The target is a DUF192 domain-containing protein from Aliidiomarina minuta.

Target sequence: MDIMKLRLSLTFFVLITLSVSCAPSDSPLAEETKQQNLEQHPLCLVSESRRHHIEAEYAVTGEQRAIGLMNRENLETDSGMLFYYPTSERRSFWMFQTLIPLDIAFIASDGEILQVFTMQPCDSDEPRLCVSYPSRQAFRTALEMNAGYFNETGFGPGDYLLDSDCERVAWENWNGLAR

Starting nanobody, numbered sequentially along the chain: QVQLQESGGGLVMTGGSLRLSCAVSGRTDDIQIVAWFRQAPGKEREFVSGMYLVLGKTYSADSVKDRFTISRDKTKNTVYLQMNSLKPEDTAVYYCAAVDSPVNLEKGLSSPFDYWGQGTQVTVSS

Structure prediction before any mutation:
């Protein structure tokens, strides 16, 4: 007559409830990674045969340049951002937290476009994993526009980015402004 | 134009702690990354820890990520390296470095960094 006294060892399974704590969407850095109210100015793209006016937001401080177009969902046609530096140097750009693909032009102190190419959004939440886009030459300013802009408009290396008068560089009197 | 000055090095016993400081002066607005490198006798300089200043994001080499923490006091323009649970293999000259462009820190390369301090010695004894 098989009645073994079964001693049930009650193994407590600790139910680890995975409470998905939504991290606050408004972390202290979230608002600082999308900038607004930069000064916006008309500029002129100039080739041998054409003039084309654009509007650009000016990034002239280290923080403004580091944030750039982060977390922008779109740019209007003929709108972009001009990155102005205190010196001509070789530098890199990246697309961390940049939601749209962008064209970039690297521009000499005299306004000559030196190099253009297209950058793709970084698909990582880890900035250390984003590719860098280095310049081949030293440059003083960079212009970011919607991807395809330079191919579609035909502006590129050897053309110029000038002030709205299409005659002189916009930053000739900006020495000391960039930090 | 940018000057970096390390301090806080010294002699410490295995298992001890030190905090290194890197004071950043000059044209500091341009700087996007500050990082710590180290060089032990007879070895190549290696990446320890870095910070993207505007983002506040940090990255540390795997060998130290559980023990070392990089932080910043923006009001003092100073970056710190808190080193805990120190081991003899942490003995090195520690250098602060800075650069004004985004750099992929995954590869741990020193060549992208334009500004360097003089270094501070850390010695961990048994």
């Amino acid at each position: 007559m098989d009645i073994m006294k079964l001693r049930l060892s009650l193994t407590f399974f600790v139910l680890i409830t995975l409470s998905v704590s939504c991290a606050p969407s408004d972390s202290p850095l979230a608002e600082e990674t999308k900038q607004q109210n930069l000064e916006q100015h008309p500029l002129c793209l100039v080739s041998e045969s054409r003039r084309h006016h654009i509007e650009a937001e000016y990034a002239v401080t280290g923080e403004q340049r580091a944030i750039g177009l982060m977390n922008r969902e779109n740019l209007e046609t003929d709108s972009g951002m001009l990155f102005y530096y205190p010196t001509s140097e070789r530098r890199s750009f990246w697309m961390f937290q940049t939601l749209i693909p962008l064209d970039i032009a690297f521009i000499a102190s005299d306004g000559e476009i030196l190099q253009v190419f297209t950058m793709q959004p970084c698909d990582s939440d880890e900035p250390r994993l984003c590719v860098s886009y280095p310049s081949r030459q030293a440059f003083r300013t960079a212009l970011e526009m919607n991807a395809g802009y330079f191919n579609e408009t035909g502006f590129g290396p050897g053309d110029y980015l000038l002030d709205s008068d299409c005659e002189r560089v916009a930053w000739e009197n900006w020495n000391g402004l960039a930090r | 134009q940018v000057q970096l000055q390390e301090s806080g090095g010294g002699l410490v016993m295995t298992g001890g702690s030190l905090r290194l400081s890197c004071a950043v002066s000059g044209r500091t607005d341009d700087i996007q990354i500050v990082a710590w490198f180290r060089q032990a006798p007879g070895k190549e300089r290696e990446f320890v820890s870095g910070m993207y200043l505007v983002l506040g994001k940090t990255y540390s080499a795997d060998s130290v990520k559980d023990r070392f923490t990089i932080s910043r006091d923006k009001t003092k323009n100073t970056v710190y390296l808190q080193m805990n649970s120190l081991k003899p293999e942490d003995t090195a000259v520690y250098y602060c470095a800075a650069v004004d462009s985004p750099v992929n820190l995954e590869k741990g390369l020193s060549s992208p960094f334009d500004y360097w301090g003089q270094g501070t010695q850390v010695t961990v004894s048994s």

Every structure and outcome described here was computed, and none was measured.

Trial 1 introduced Asn104Trp/Glu106Leu in CDR3, and the starting design was predicted to be much the better binder of the two. Binder Asn104 had hydrogen-bonded to the backbone of target Arg128, while Glu106 had formed a salt bridge with its side chain. The variant could not be placed reliably on the target, perhaps because tryptophan was too bulky for that backbone contact.

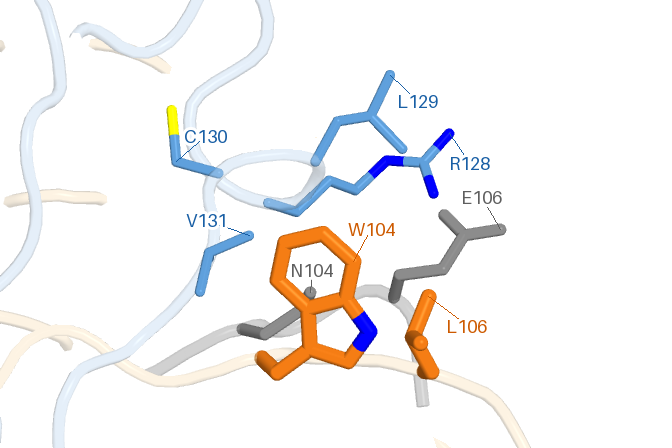
Asn104Trp/Glu106Leu beside target Arg128 and Leu129, with old side chains in gray, new ones in orange and target residues in blue. Only one of the repeated predictions is pictured each time, with dashes for its possible hydrogen bonds; the description keeps to bonds found in a majority of the models.

Following Val54Ala/Asn104Thr in trial 2, the modelled complex showed impaired binding. In CDR2, Val54 had rested against Glu63, Ala66 and Ile67 of a target helix, which the shorter alanine hardly reached. Thr104 touched target Arg128 without hydrogen-bonding to its backbone, and the salt bridge from binder Glu106 also disappeared. New contacts from binder Tyr59 and Lys74 apparently did not compensate.

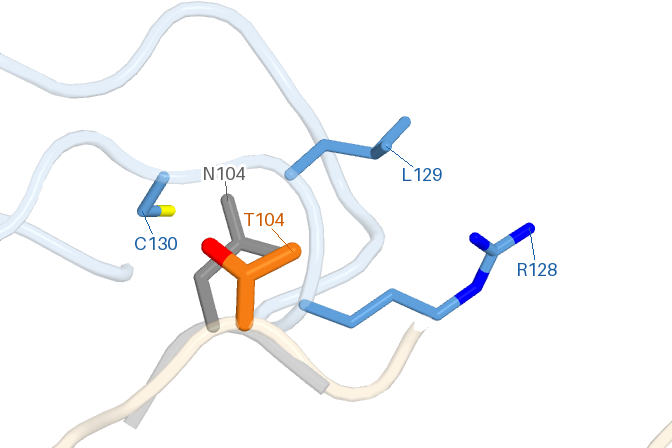
Asn104Thr beside target Arg128, Leu129 and Cys130.

Trial 3, Leu55Ser/Ser101His/Leu105Gly, fell far short of the starting design in predicted binding. Binder Leu55 had lain against a hydrophobic patch of target Met70, Trp94, Phe96 and Pro127. Ser101 had hydrogen-bonded to the backbone of target Ser92, and Leu105 had only grazed Arg128. No dependable complex emerged, but a small polar serine was plausibly a poor partner for that patch.

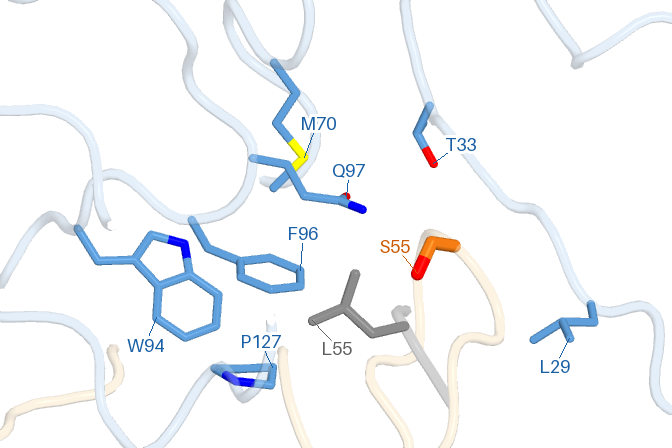
Leu55Ser beside target Met70, Trp94, Phe96 and Pro127.

With Asp29Glu/Asp30Ser/Tyr52Phe in trial 4, the nanobody was expected to bind far less avidly than the starting design. In CDR1, Asp29 had hydrogen-bonded to the backbone of target Gly62, and Asp30 had paired with Arg65. In CDR2, Tyr52 had contacted target Trp94, Pro127 and Arg128. The variant's position was uncertain, though losing the acid that complemented Arg65 may have mattered.

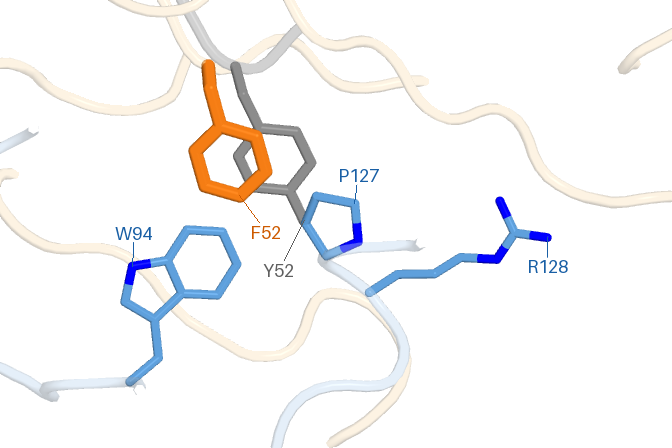
Tyr52Phe beside target Trp94, Pro127 and Arg128.

Trial 5 tested Lys57Tyr/Asn104Ser, and this time the variant was the better predicted binder. Binder Lys57 had touched target Pro127, whereas tyrosine also reached Phe96, bringing an aromatic ring to a nonpolar surface. Ser104 preserved the hydrogen bond to the target's Arg128 backbone with a smaller side chain. Binder Leu55 lost its contact with Pro127, but the added packing may have outweighed this. Both substitutions were carried forward into the working design.

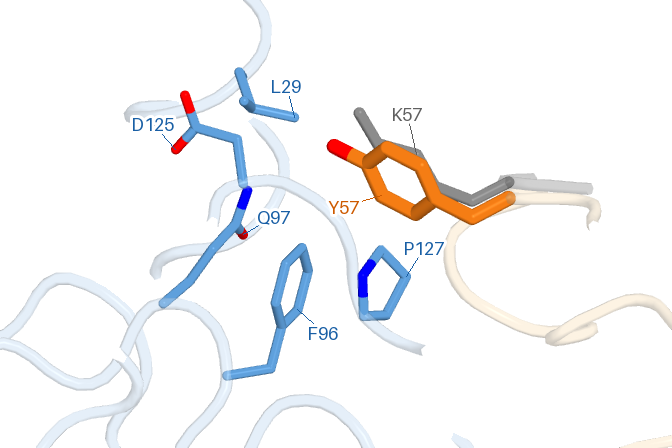
Lys57Tyr beside target Phe96 and Pro127.

After Asp29Glu/Leu55Val/Leu109Glu in trial 6, computed binding improved again. Val55 kept leucine's contacts with target Met70 and Phe96, and added packing against Ala30 and a hydrogen bond between its backbone and that of target Glu31. Binder Tyr57 left Phe96 but gained Ala30, Glu126 and a hydrogen bond to Arg128, so the shorter neighbor may have let CDR2 settle differently. Glu29 exchanged its hydrogen bond to target Gly62 for packing, and binder position 109 made no lasting contact before or after. All three substitutions were kept.

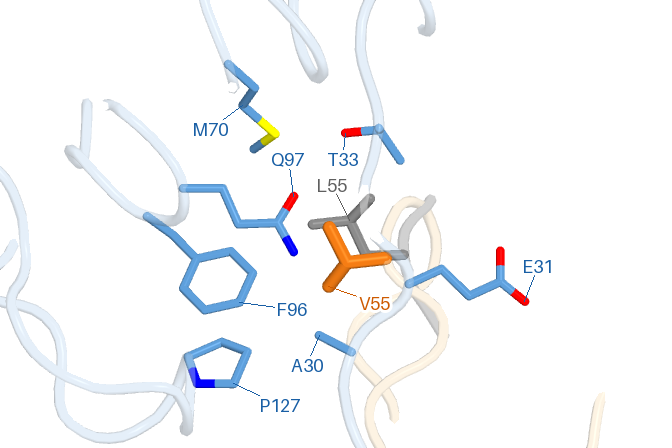
Leu55Val beside target Ala30, Glu31, Met70 and Phe96.

Trial 7, Ile33Val/Ser101His/Glu106Lys, outperformed the working design in the prediction. His101 gave up serine's hydrogen bond but laid its broader side chain against both Arg91 and Ser92 of the target, and binder Asp100 regained a salt bridge with Arg91. Lys106 still touched target Leu129, suggesting that an acid was not essential there. Binder position 33 stayed off the interface, while Val55 lost its recent contacts with target Ala30 and Glu31. The credit could not be divided, and all three substitutions joined the working design.

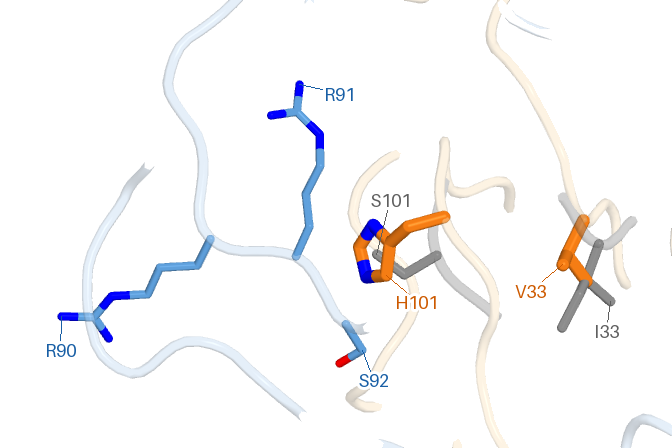
Ser101His and Ile33Val, with target Arg90, Arg91 and Ser92.

Carrying Asp100Gln/Pro102Leu/Lys106Arg, the nanobody of trial 8 was expected to bind much less avidly than the working design. Binder Asp100 had paired with target Arg91, Pro102 had sat against Phe93 and Trp94, and Lys106 against Leu129. No trustworthy arrangement was found. Glutamine removed the complementary charge, and leucine removed a rigid ring that may have shaped CDR3.

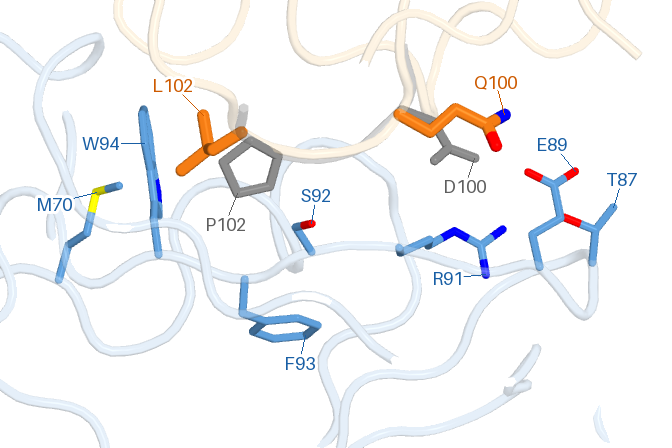
Pro102Leu and Asp100Gln, laid onto the earlier design's pose, beside target Arg91, Phe93 and Trp94.

Trial 9 compared Arg27Tyr/Tyr52Phe/Val54Phe with the working design, and the prediction favored the working design. In CDR1, Arg27 had formed a salt bridge with target Glu89 and touched Pro86, and tyrosine did neither. Binder Tyr115 also lost its hydrogen bond to Glu89. Phe52 retained target Trp94 and Arg128 but not Pro127. Phe54 covered more of the target helix, from Gly62 to Ala66, yet that apparently could not offset the losses.

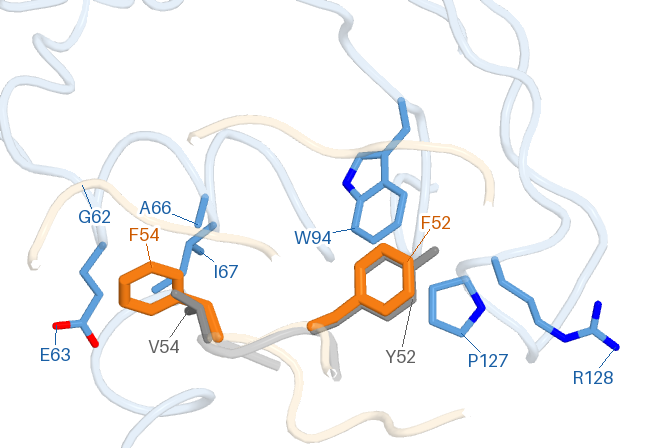
Tyr52Phe and Val54Phe beside target Gly62, Glu63, Ala66, Trp94, Pro127 and Arg128.

Following Val55Leu/His101Asn/Pro102Leu in trial 10, predicted binding was severely impaired. The original residues had covered target Met70 and Phe96 from position 55, and Arg91 through Trp94 from positions 101 and 102. As in trial 8, a variant lacking binder Pro102 had no well-defined placement, which cast suspicion on that substitution without isolating it.

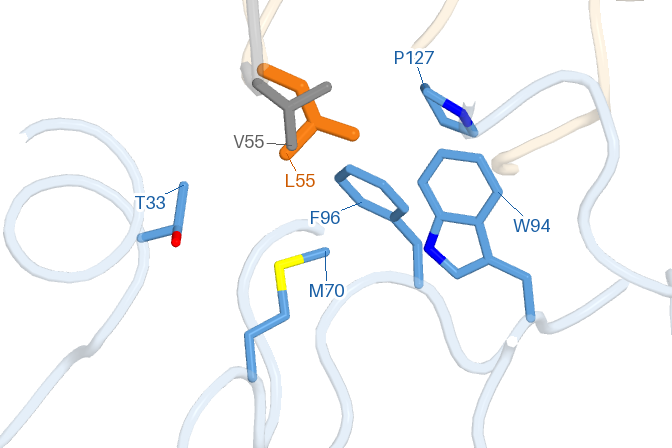
Val55Leu, laid onto the earlier design's pose, beside target Met70, Trp94 and Phe96.

Trial 11, Val55Leu/His101Ser/Lys106Leu, underperformed the working design in computed binding. Each new residue gained something on the target: Leu55 reached Trp94, Ser101 hydrogen-bonded to the Ser92 backbone, and Leu106 made a backbone hydrogen bond with Arg128. However, binder Tyr57 moved toward Phe96 and away from Glu126 and Arg128. Local gains may thus have come at a neighbor's expense.

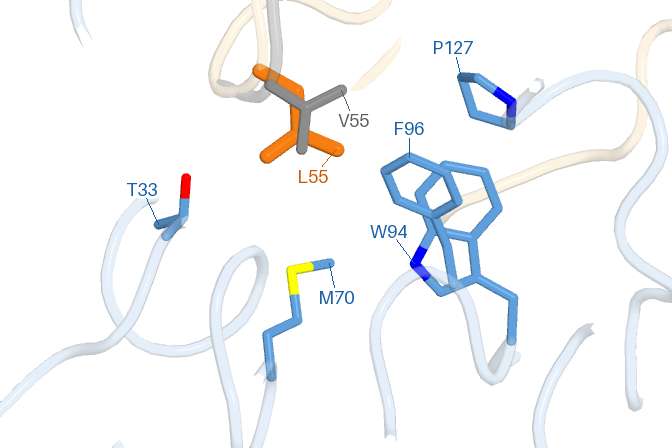
Val55Leu beside target Met70, Trp94, Phe96 and Pro127.

With Glu29Asp/Val54Ser/Tyr57Phe in trial 12, the nanobody was expected to bind less avidly than the working design. Binder position 29 remained marginal, and Phe57 kept tyrosine's contacts with target Glu126, Pro127 and Arg128. The visible difference was that Ser54 scarcely met target Ala66, suggesting a loss of nonpolar packing, although the missing tyrosine hydroxyl could also have contributed.

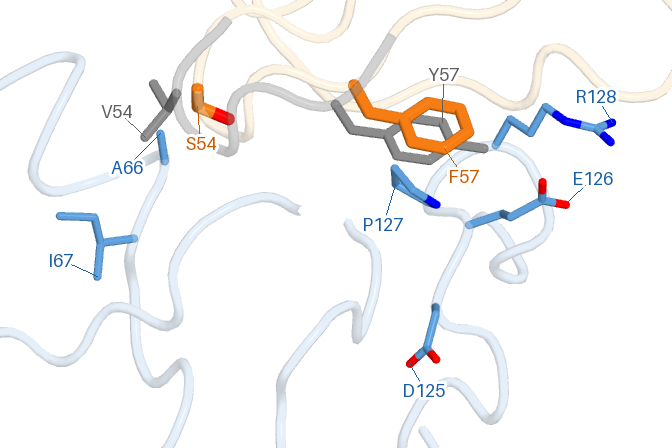
Tyr57Phe and Val54Ser beside target Ala66, Glu126, Pro127 and Arg128.

Trial 13 introduced Tyr52Val/Tyr59Arg, and the working design was by far the better predicted binder. Both CDR2 tyrosines had leaned on target Arg128, with Tyr52 also covering Trp94 and Pro127. The variant could not be positioned with confidence. Valine offered much less surface than a ring, and arginine probably brought an unwelcome positive charge near Arg128.

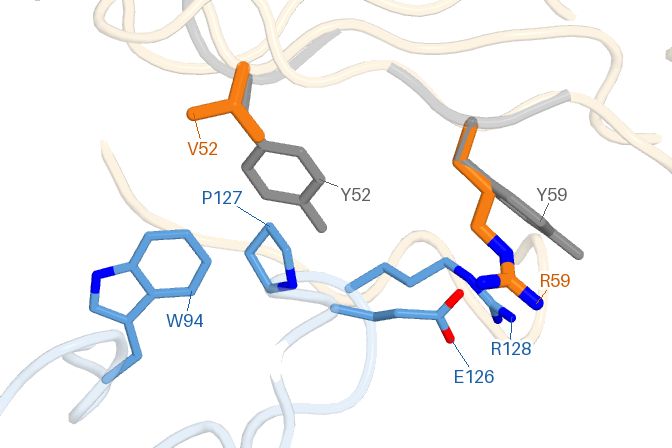
Tyr52Val/Tyr59Arg, laid onto the earlier design's pose, beside target Trp94, Pro127 and Arg128.

After Val54Glu/Pro102Tyr/Ser104Leu in trial 14, modelled binding deteriorated sharply. Binder Val54 had touched target Ala66, Pro102 had met Phe93 and Trp94, and Ser104 had hydrogen-bonded to the backbones of Arg128 and Cys130. Without a reliable complex, the causes remained conjectural. Glutamate put an acid near target Glu63, tyrosine replaced the compact proline, and the leucine side chain could not form serine's hydrogen bonds.

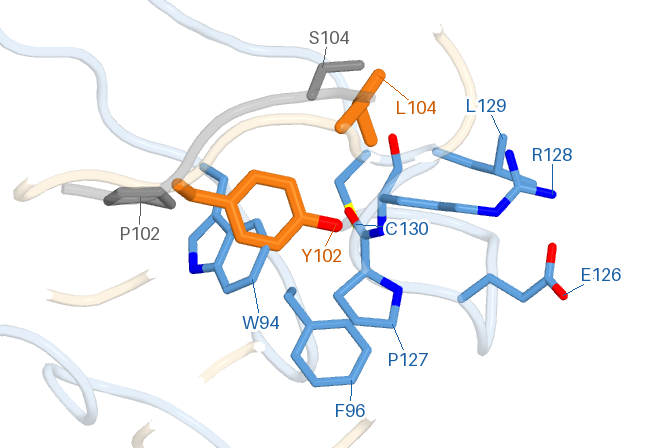
Pro102Tyr and Ser104Leu, laid onto the earlier design's pose, beside target Trp94, Arg128 and Cys130.

Trial 15, Val55Leu/Asp100Arg/His101Asn, stood far below the working design in predicted binding. Leu55 added target Trp94 and Pro127, and Asn101 hydrogen-bonded to the Ser92 backbone. Arg100 exchanged aspartate's salt bridge with target Arg91 for one with Glu89, while binder Tyr115 lost its hydrogen bond to Glu89. Pairing with Arg91 may have been the more useful arrangement. This variant still had a defined placement, and it shared its other two substitutions with trial 10, strengthening the case against Pro102Leu.

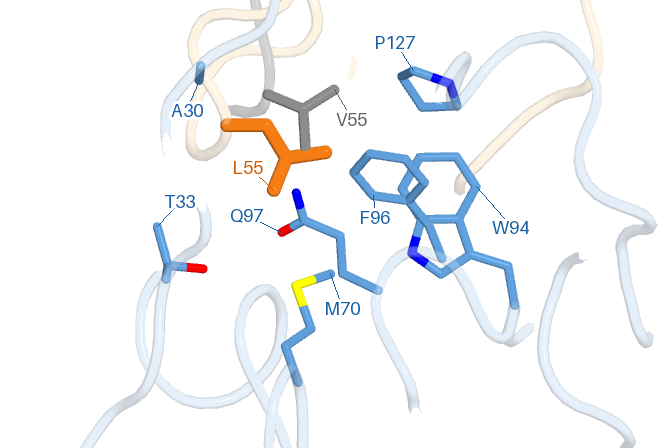
Val55Leu beside target Met70, Trp94, Phe96 and Pro127.

With Glu29Asp/Val55Leu/His101Ser in trial 16, binding was expected to be weaker than that of the working design. These returns to the starting residues restored hydrogen bonds to the backbones of target Gly62 and Ser92, along with leucine's contact with Trp94. Yet binder Tyr57 again left target Glu126 and Arg128, as in trial 11. Both variants contained Leu55 and Ser101, so that pair seemed less favorable than valine and histidine.

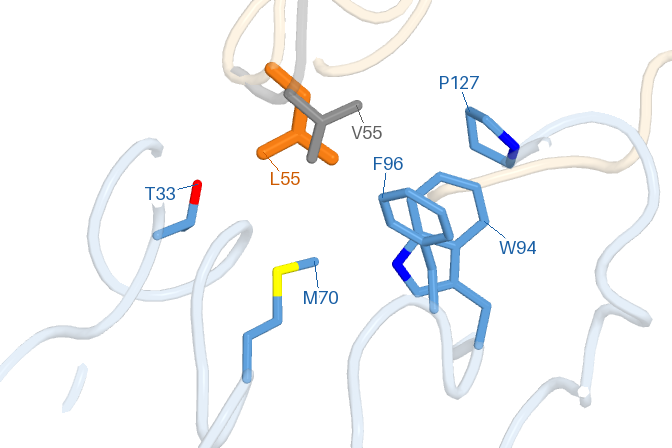
Val55Leu beside target Met70, Trp94 and Phe96.

Trial 17 tested Tyr52Leu/Tyr59Phe/Ser104Arg, and the prediction strongly favored the working design. All three original residues had engaged target Arg128, the tyrosines by packing and the serine through its backbone. No convincing complex was obtained. Leucine removed an aromatic face, and a long, positive arginine probably suited the site at binder position 104 poorly.

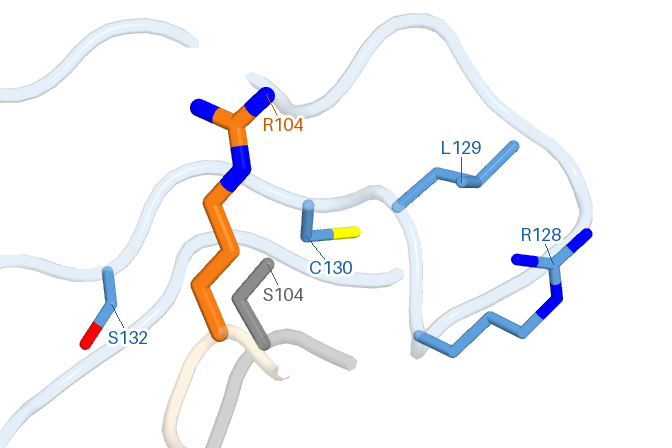
Ser104Arg, laid onto the earlier design's pose, beside target Arg128, Leu129 and Cys130.

The best design overall was therefore that of trial 7, carrying Asp29Glu/Ile33Val/Leu55Val/Lys57Tyr/Ser101His/Asn104Ser/Glu106Lys/Leu109Glu. Its interface was modelled with confidence, and it was predicted to bind far better than the starting nanobody.

Final sequence: QVQLQESGGGLVMTGGSLRLSCAVSGRTEDIQVVAWFRQAPGKEREFVSGMYLVVGYTYSADSVKDRFTISRDKTKNTVYLQMNSLKPEDTAVYYCAAVDHPVSLKKGESSPFDYWGQGTQVTVSS

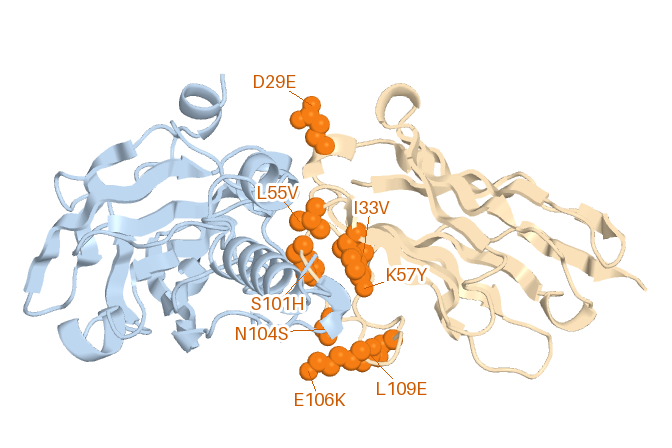
The whole final complex, with the target in pale blue, the binder in pale orange and the side chains that differ from the start as orange spheres.

Because substitutions always came in groups, the lesson for any single position remained an inference. Around target Trp94 and Glu126 to Arg128, the predictions favored aromatic residues at binder positions 52, 57 and 59, with tyrosine at each. They favored compact hydrophobic valines at 54 and 55, facing target Ala66 and the Met70 and Phe96 patch respectively. In CDR3, they favored histidine at 101 against target Arg91 and Ser92, proline at 102 against Phe93 and Trp94, and a small hydrogen-bonding serine at 104 for the Arg128 and Cys130 backbones. The preferred design also paired binder Arg27 with target Glu89, Asp30 with Arg65, and Asp100 with Arg91.

The predictions argued against breaking those charge pairs, replacing binder Pro102 or Tyr52, putting polar side chains at 54 or 55, and adding bulk at 104. Extra contacts from one residue were no guarantee of better predicted binding when its neighbors lost theirs.